# Interface chemistry of a minibinder against a sigma-70 family factor

The target was a bacterial sigma-70 family RNA polymerase sigma factor.

Target sequence: MKFWAEVTRLSDIYRFTNKEEDLINVMEYMERYIGVSAKNAKHRSELYKLCIPYEDFISSFDLAVWEALETYAGQEKVEHTFKNIVLFRMNLAEKSVWRLYKSNTCDSADKNGISYDSARWNELDSNTCQQKDAGIDIEEAICYKEMLKNYIKKFPKQSKFILLLLQGYTSCEASKLCQWGSNYDEKSRKRAQRTKQHFKKFLNEMLCESL

Starting binder sequence: SEALKKMLKKKIKRRIRTLDELLESAKKGLASKDEVDKFVRIVGHIMREVKKILKYMKKKGIDPELVEKVEKILKRVVKETKESVKKYEKRKSS

The two are predicted to dock like this:
Amino acid sequence: MKFWAEVTRLSDIYRFTNKEEDLINVMEYMERYIGVSAKNAKHRSELYKLCIPYEDFISSFDLAVWEALETYAGQEKVEHTFKNIVLFRMNLAEKSVWRLYKSNTCDSADKNGISYDSARWNELDSNTCQQKDAGIDIEEAICYKEMLKNYIKKFPKQSKFILLLLQGYTSCEASKLCQWGSNYDEKSRKRAQRTKQHFKKFLNEMLCESL
Amino acid sequence: SEALKKMLKKKIKRRIRTLDELLESAKKGLASKDEVDKFVRIVGHIMREVKKILKYMKKKGIDPELVEKVEKILKRVVKETKESVKKYEKRKSS
């Protein structure tokens, strides 16, 4: 409570002044929060027997906080609070680190599977950003615990699939565990996509109601 | 401004150290295709993080000498990553 009140104050100061010293004040104040968040993320990764260095979480969260602050300060009109932006970006950052260390466990590797072809090498050499995300990653919904509780209560069958995604399973893995089909065929892929869109719509409606 | 330069330099150095550690680990030998794929993926991710910081520094005109030095380091990282992968491919083919 006291922590987020001070973070809000410092981020608002930076948004109004755009001074480098005010940016640094936010980053320094959040340093401990980033460290604790990274420690917790590393602990969670160890429960899944992943050897993810603490430094990867630290660096990814640090960058997420910076990008959130610049996004917040760049809003002409405050549409999203700094707290909402930073928690969303840190959740994405954590999942991005997890994906670096997870082995491909689905028998049908996605079309972007790991390879040494020219496309992979061009990505390493490129100054351009990667393709933007298509939308909100459903796993970020962990930050919305209350909304998740309401979704589970209303949609128990769909929530089983969503909970598996939030635990880090792929859509293919989650579909198999939900017994939606043994082969992750077109029907299963469409059902997975509709369920993700249904959950996204639910979160957006809940967010609008709370504003 | 000097405090911002120091903060950015610290962030870059931290990531460069991790890249160097990854490259040294890969010299000991990559044992499987999964390990090679993970190695390339992680290096690419870290390089993108550094490139984001460099892009910001270029836009603001912060410390052009450091930017140039780090860009040279990233080119070396790409070269060494490719070499480690080629060593694995040669070992597997023999």

All structures and binding effects described here, however plausible, were computed rather than measured.

## Helix 2 and its neighbouring contacts

The first candidate carried I42V in binder helix 2, where the isoleucine rested against target Y101. With this change introduced, binding was predicted to stay about the same, and the starting design remained the incumbent. Valine still reached Y101, suggesting that a smaller hydrophobic group sufficed. Elsewhere, binder D37 gained a salt bridge with target R120, while binder E89 approached the like charge of target D117.

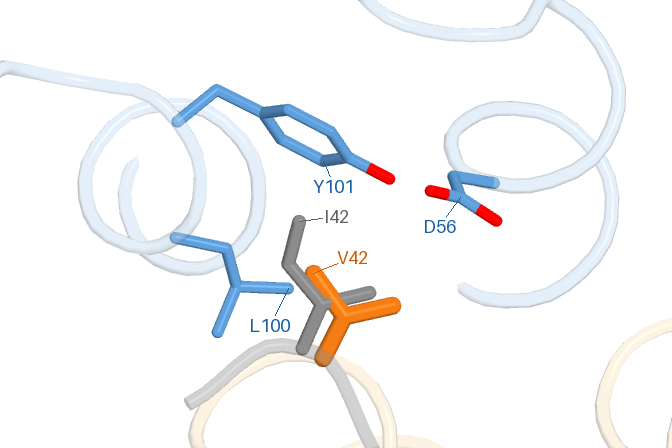
I42V is shown with target D56, L100 and Y101, with the old side chain in gray, the new one in orange and the target's residues in blue. Dashes in these pictures mark polar contacts in a single prediction; a bond that most other predictions lack is treated as absent in the text.

H45M+M47Y+Y56V altered helix 2 residues that touched target L100, L124 and W66, respectively. The predicted affinity trailed that of the incumbent by a wide margin. The binder could no longer be placed reliably on the target. Disturbed hydrophobic packing was a plausible cause, but no single change could be blamed.

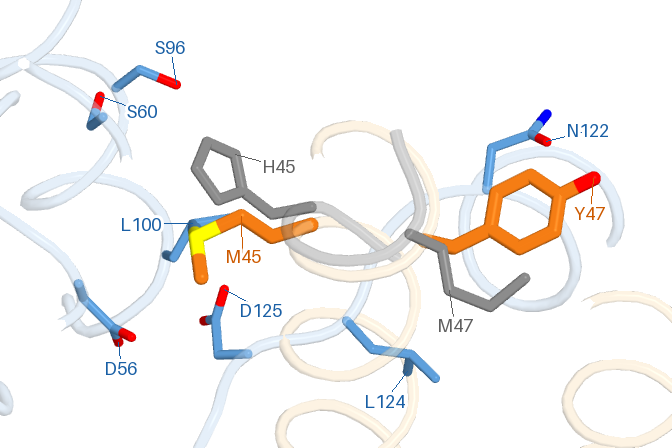
H45M and M47Y are shown with target residues including S96, L100 and L124.

In R14L+R41M+V43E, the replaced R14 of helix 1 had formed a salt bridge with target E55. On helix 2, R41 had lain against target L100 and hydrogen-bonded to the backbone of L100 and K102, whereas V43 had no stable partner. When the combination was evaluated for binding, the prediction was strongly unfavorable. No dependable bound arrangement emerged, perhaps because the nonpolar replacements could not reproduce the arginines' polar bonds, although the added glutamate may also have mattered.

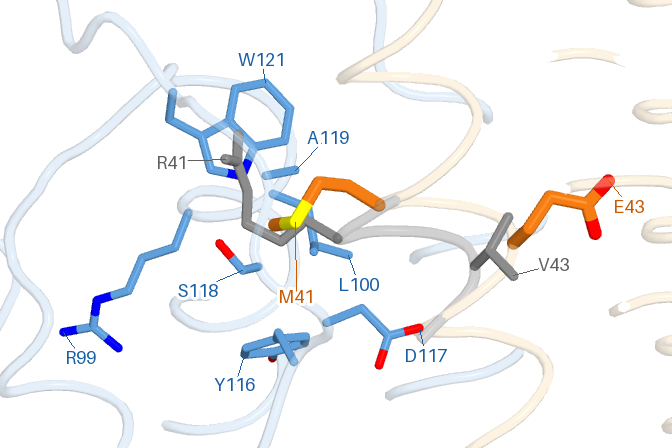
R41M and V43E are shown with target residues including R99, L100, Y116 and W121.

R14A+R15Q+G44S replaced two helix 1 arginines: R14, paired with target E55, and R15, bonded to target D56 and S59. G44 of helix 2 had only grazed target L124. These changes rendered the binder far less potent in predicted binding, and its position became uncertain. Removing positive charge opposite an acidic stretch of the target may have been costly, though the serine's effect could not be separated.

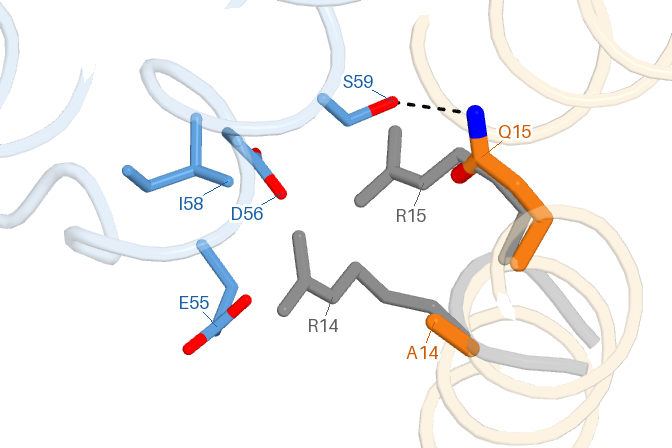
R14A and R15Q are shown with target E55, D56, I58 and S59.

## Contacts around target L100 and L124

K82M changed a helix 3 lysine that leaned on target W121 and formed a salt bridge with target D125. The variant's predicted affinity was roughly maintained, and the change was not adopted. Methionine preserved the W121 contact without the charge pair, which implied that this salt bridge contributed little.

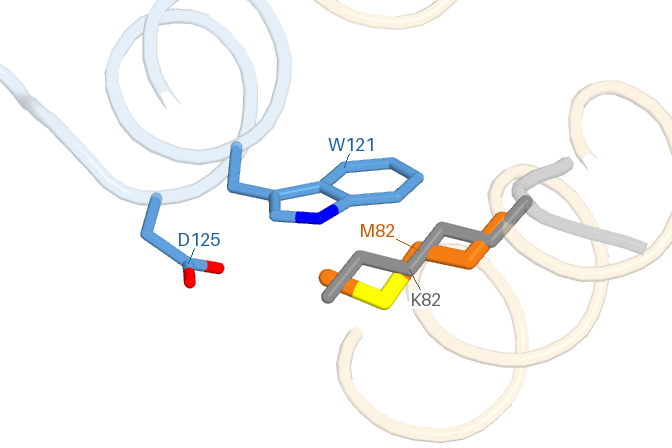
K82M is shown with target W121 and D125.

R41H changed only the helix 2 arginine that engaged target L100 and the nearby backbone. With histidine introduced, binding was expected to weaken greatly, and no trustworthy model of the complex resulted. Histidine is shorter and mostly uncharged, so it probably could not lie along the leucine while also donating hydrogen bonds to the backbone.

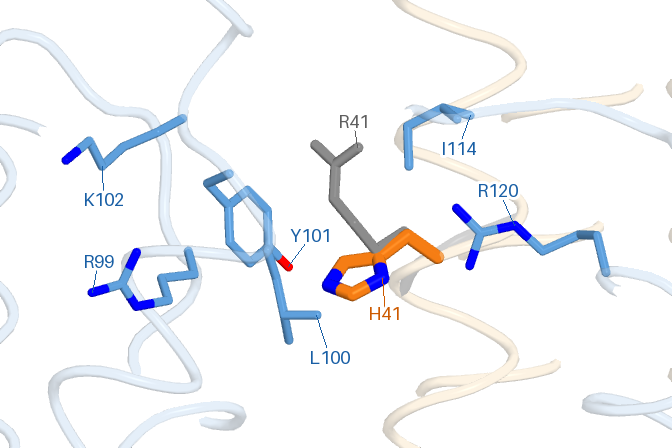
R41H is laid onto the earlier design's pose, near target R99, L100, Y101 and K102.

M47T shortened the helix 2 side chain that met target L124. The computed affinity approximately equalled that of the incumbent, which was retained. Threonine made no persistent contact with the target, so the methionine's packing appeared dispensable.

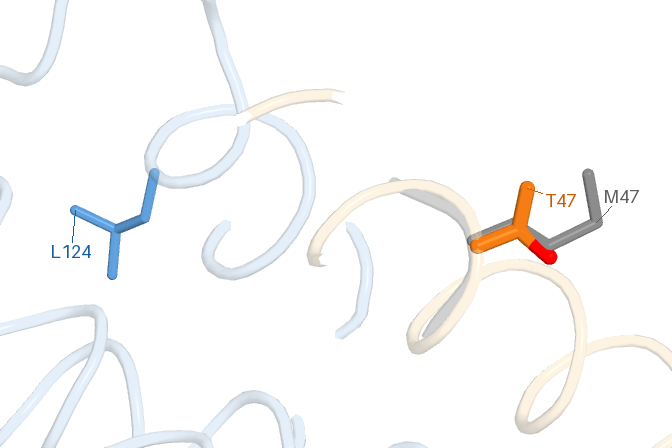
M47T is shown with target L124.

## The binding faces of helices 1 and 2

E49R reversed the charge of a helix 2 residue that hydrogen-bonded to target S59 and touched target L63. Its effect on binding was evaluated, and the computed verdict was strongly unfavorable. Arginine kept both contacts, reached target S60 and formed a salt bridge with target D56. However, binder R15 lost its own bridge to D56, and binder K38 left target Y101. The two arginines may have competed for one carboxylate, showing how a residue can gain contacts without benefiting the whole interface.

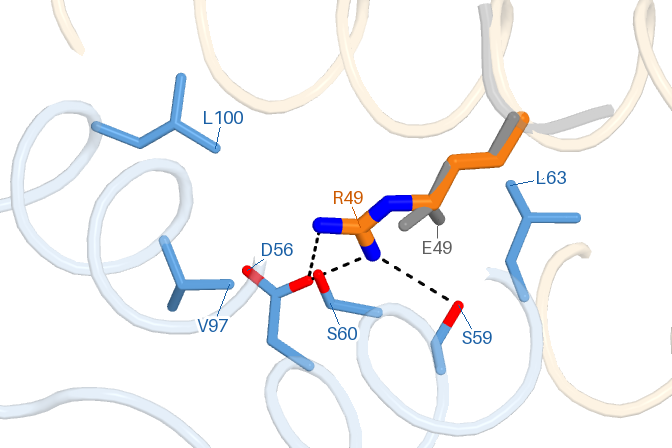
E49R is shown with target residues including D56, S59, S60 and L63.

L4R+K11M+V85A combined changes at helix 1 residues L4, which lay against target E20, and K11, which paired with target D62, with one at helix 3 residue V85, which touched target Y116. Together they were predicted to render the binder much less potent. The binder shifted: R4 formed a salt bridge with target E20, M11 met target D62 and L63, and A85 had no lasting partner. Binder S1 also lost its backbone hydrogen bond to E20. The new contacts apparently failed to offset the losses, but the responsible change was not isolated.

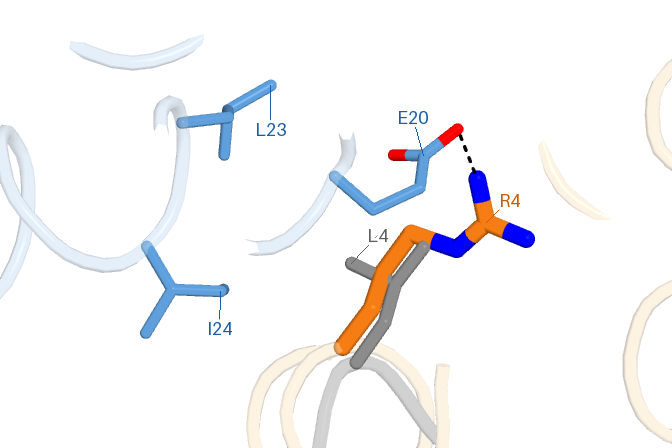
L4R is shown with target E20, L23 and I24.

H45V replaced the helix 2 histidine resting on target L100. The variant's modelled affinity decreased sharply, and its bound geometry could not be established. A short, branched valine may have lacked the ring's reach, and it is also a relatively poor helix former.

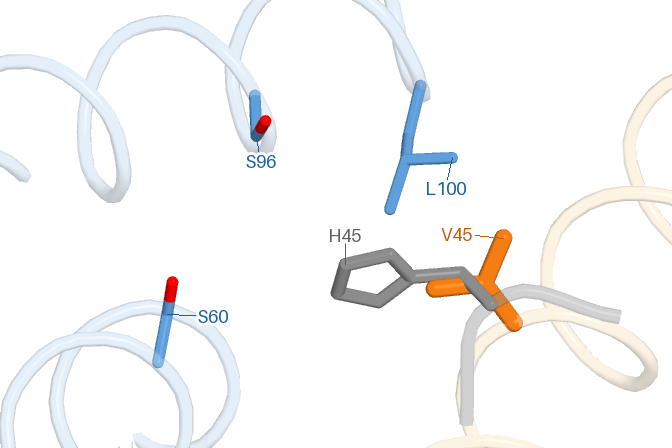
H45V is shown with target S60, S96 and L100.

R15E+D37E+E49D involved helix 1 residue R15, bonded to target D56 and S59, and helix 2 residues D37 and E49, hydrogen-bonded to target Y116 and S59, respectively. Once these changes were introduced, binding was predicted to weaken severely. No convincing placement was found. Repulsion between binder E15 and target E55 and D56 was a reasonable explanation, although the altered lengths of the other two acids could have contributed.

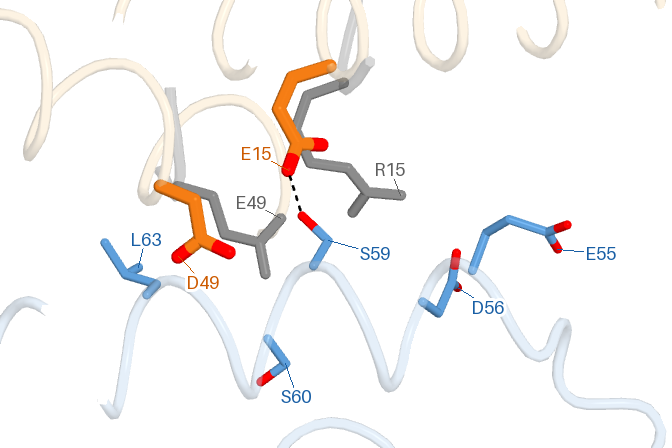
R15E and E49D are shown with target E55, D56, S59, S60 and L63.

I42E returned to the helix 2 contact with target Y101. The affinity predicted for it fell far behind that of the incumbent. Glutamate lay against target L100 instead, and binder R41 lost its hydrogen bond to the L100 backbone. Since valine had been tolerated, this site seemed to need nonpolar character more than an exact size.

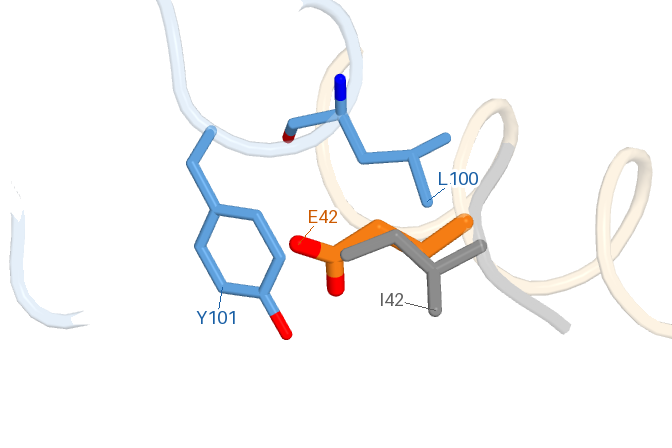
I42E is shown with target L100 and Y101.

K33Q+H45F+E49Q lay entirely in helix 2, where K33 had brushed target I114, H45 had rested on target L100, and E49 had engaged target S59 and L63. On evaluation, the predicted effect on binding was favorable, and this candidate became the incumbent, carrying all three changes forward.

In the repositioned complex, binder F45 spread across target S96, V97 and L100, Q49 lay against target S59 and L63, and Q33 had no regular contact. Binder R15 exchanged its salt bridge with target D56 for one with D62. The phenyl ring plausibly covered this largely nonpolar patch more fully, and a neutral residue 49 may have suited the acidic surroundings, but neither change was tested alone.

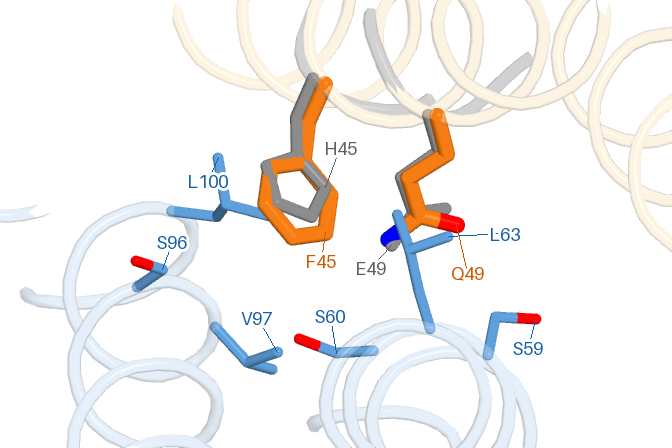
H45F and E49Q are shown with target S59, S60, L63, S96, V97 and L100.

## Packing around target L100, W66 and E20

R41W replaced the helix 2 arginine that, in the new incumbent, still lay along target L100 and bonded to its backbone. The change rendered the binder far less potent in the prediction. Tryptophan made only glancing contact with L100, and binder K38 lost target Y101. As with histidine, an aromatic ring seemed unable to stand in for a flexible chain ending in hydrogen-bond donors.

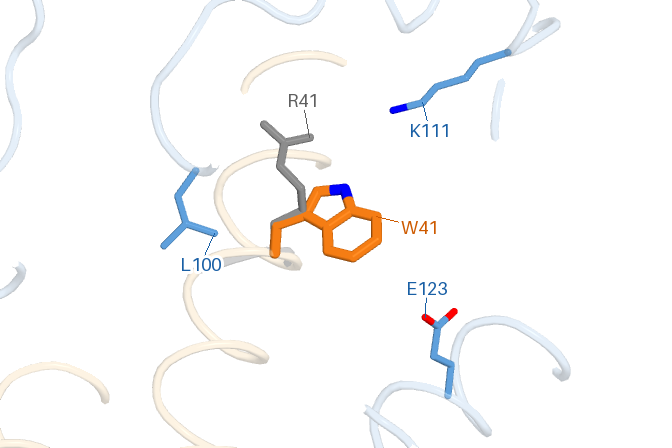
R41W is shown with target L100, K111 and E123, with the old binder laid onto the new pose.

Y56N changed the helix 2 tyrosine that sat against target W66. The variant's predicted affinity decreased. Asparagine still touched W66, but the binder moved, so that its K60 gained bonds to target Y14 and E70 while its R14 lost the salt bridge with target E55. A small amide probably offered the tryptophan a poorer packing surface than an aromatic ring had.

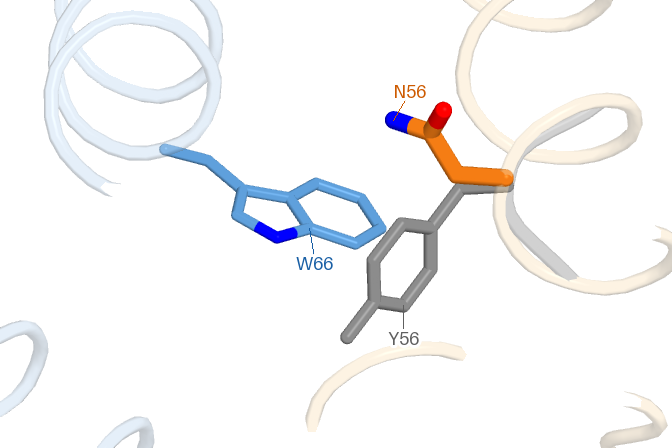
Y56N is shown with target W66, with the old binder laid onto the new pose.

L4Q altered the helix 1 leucine lying against target E20. With glutamine introduced, binding was expected to weaken substantially. The new residue still touched E20, and although the binder shifted, the contacts did not explain so large a loss.

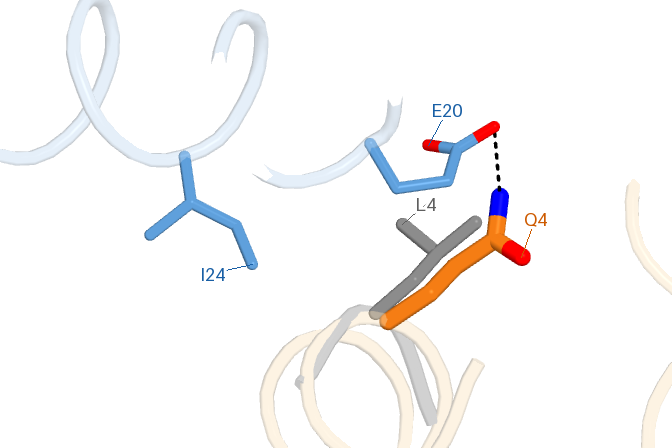
L4Q is shown with target E20 and I24, with the old binder laid onto the new pose.

R41K+F45M+K52E affected three helix 2 contacts: R41 with target L100, F45 with target S96, V97 and L100, and the K52 salt bridge with target E67. The computed affinity lagged far behind that of the incumbent, and the bound arrangement was unresolved. Binder E52 would be expected to repel E67, though loss of the guanidinium group or the phenyl ring could have mattered as much.

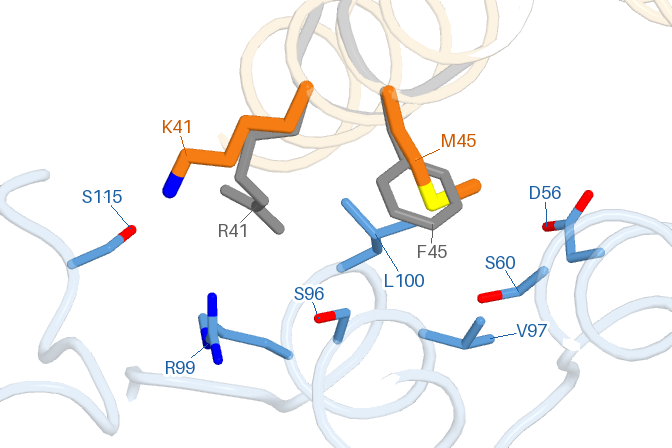
R41K and F45M are laid onto the earlier design's pose, near target S96, V97, R99 and L100.

K11W replaced the helix 1 lysine that formed a salt bridge with target D62. Evaluated for binding, it received a strongly favorable prediction and became the incumbent. Tryptophan nestled against target M27, D62, L63 and W66 and hydrogen-bonded to D62. As the binder shifted, its A3 and L4 reached target I24, while its L8 left W66. The indole probably covered a hydrophobic surface while keeping a polar link to the aspartate. Methionine, tried here earlier alongside other changes, had offered less surface and no comparable donor.

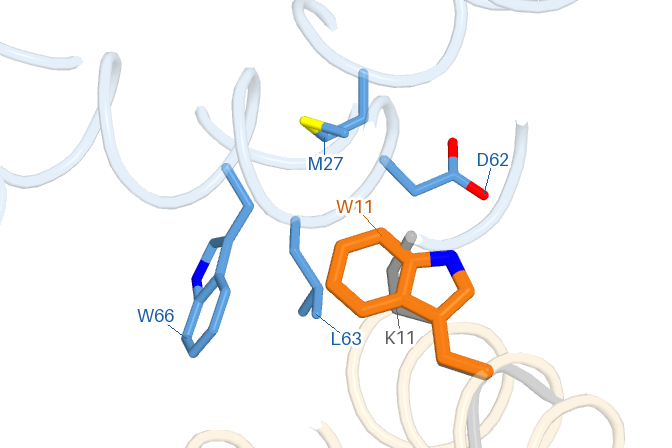
K11W is shown with target M27, D62, L63 and W66, with the old binder laid onto the new pose.

## The assembled interface

The best design overall carried K11W+K33Q+H45F+E49Q. It was predicted to bind far better than the starting design, and its interface was modelled with confidence.

Final binder sequence: SEALKKMLKKWIKRRIRTLDELLESAKKGLASQDEVDKFVRIVGFIMRQVKKILKYMKKKGIDPELVEKVEKILKRVVKETKESVKKYEKRKSS

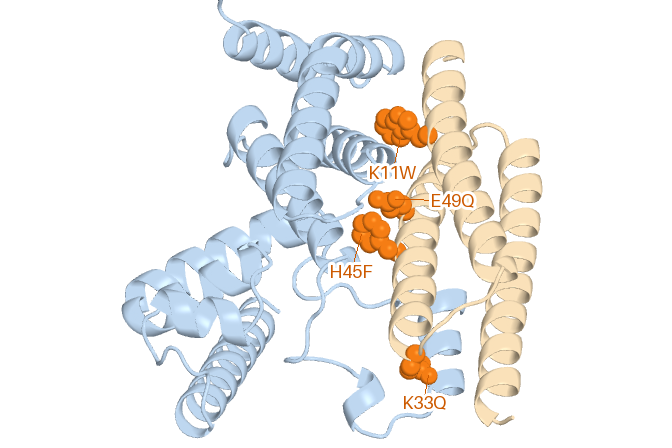
The whole final complex is shown with the target in pale blue, the binder in pale orange and the side chains that differ from the start as orange spheres.

The predictions favored aromatic binder residues on the target's hydrophobic patches. The clearest case was W11, set among target M27, L63 and W66 with a hydrogen bond to D62. Binder Y56 was preferred to asparagine against target W66. Binder F45 appeared to suit target V97 and L100, although its benefit was seen only together with Q33 and Q49. The predictions also favored leucine at binder position 4, a nonpolar residue at 42 against target Y101, and arginine at 41 to reach the target backbone at L100.

Retaining binder R14, R15 and K52 opposite the target's acidic residues from E55 to E67 appeared useful, on the weaker evidence of combined changes, whereas binder positions 47 and 82 tolerated the replacements tried singly. The binder changes to avoid, according to the predictions, were glutamine at 4, an aromatic ring at 41, an acid at 42, a short branched residue at 45, arginine at 49 and a small polar residue at 56.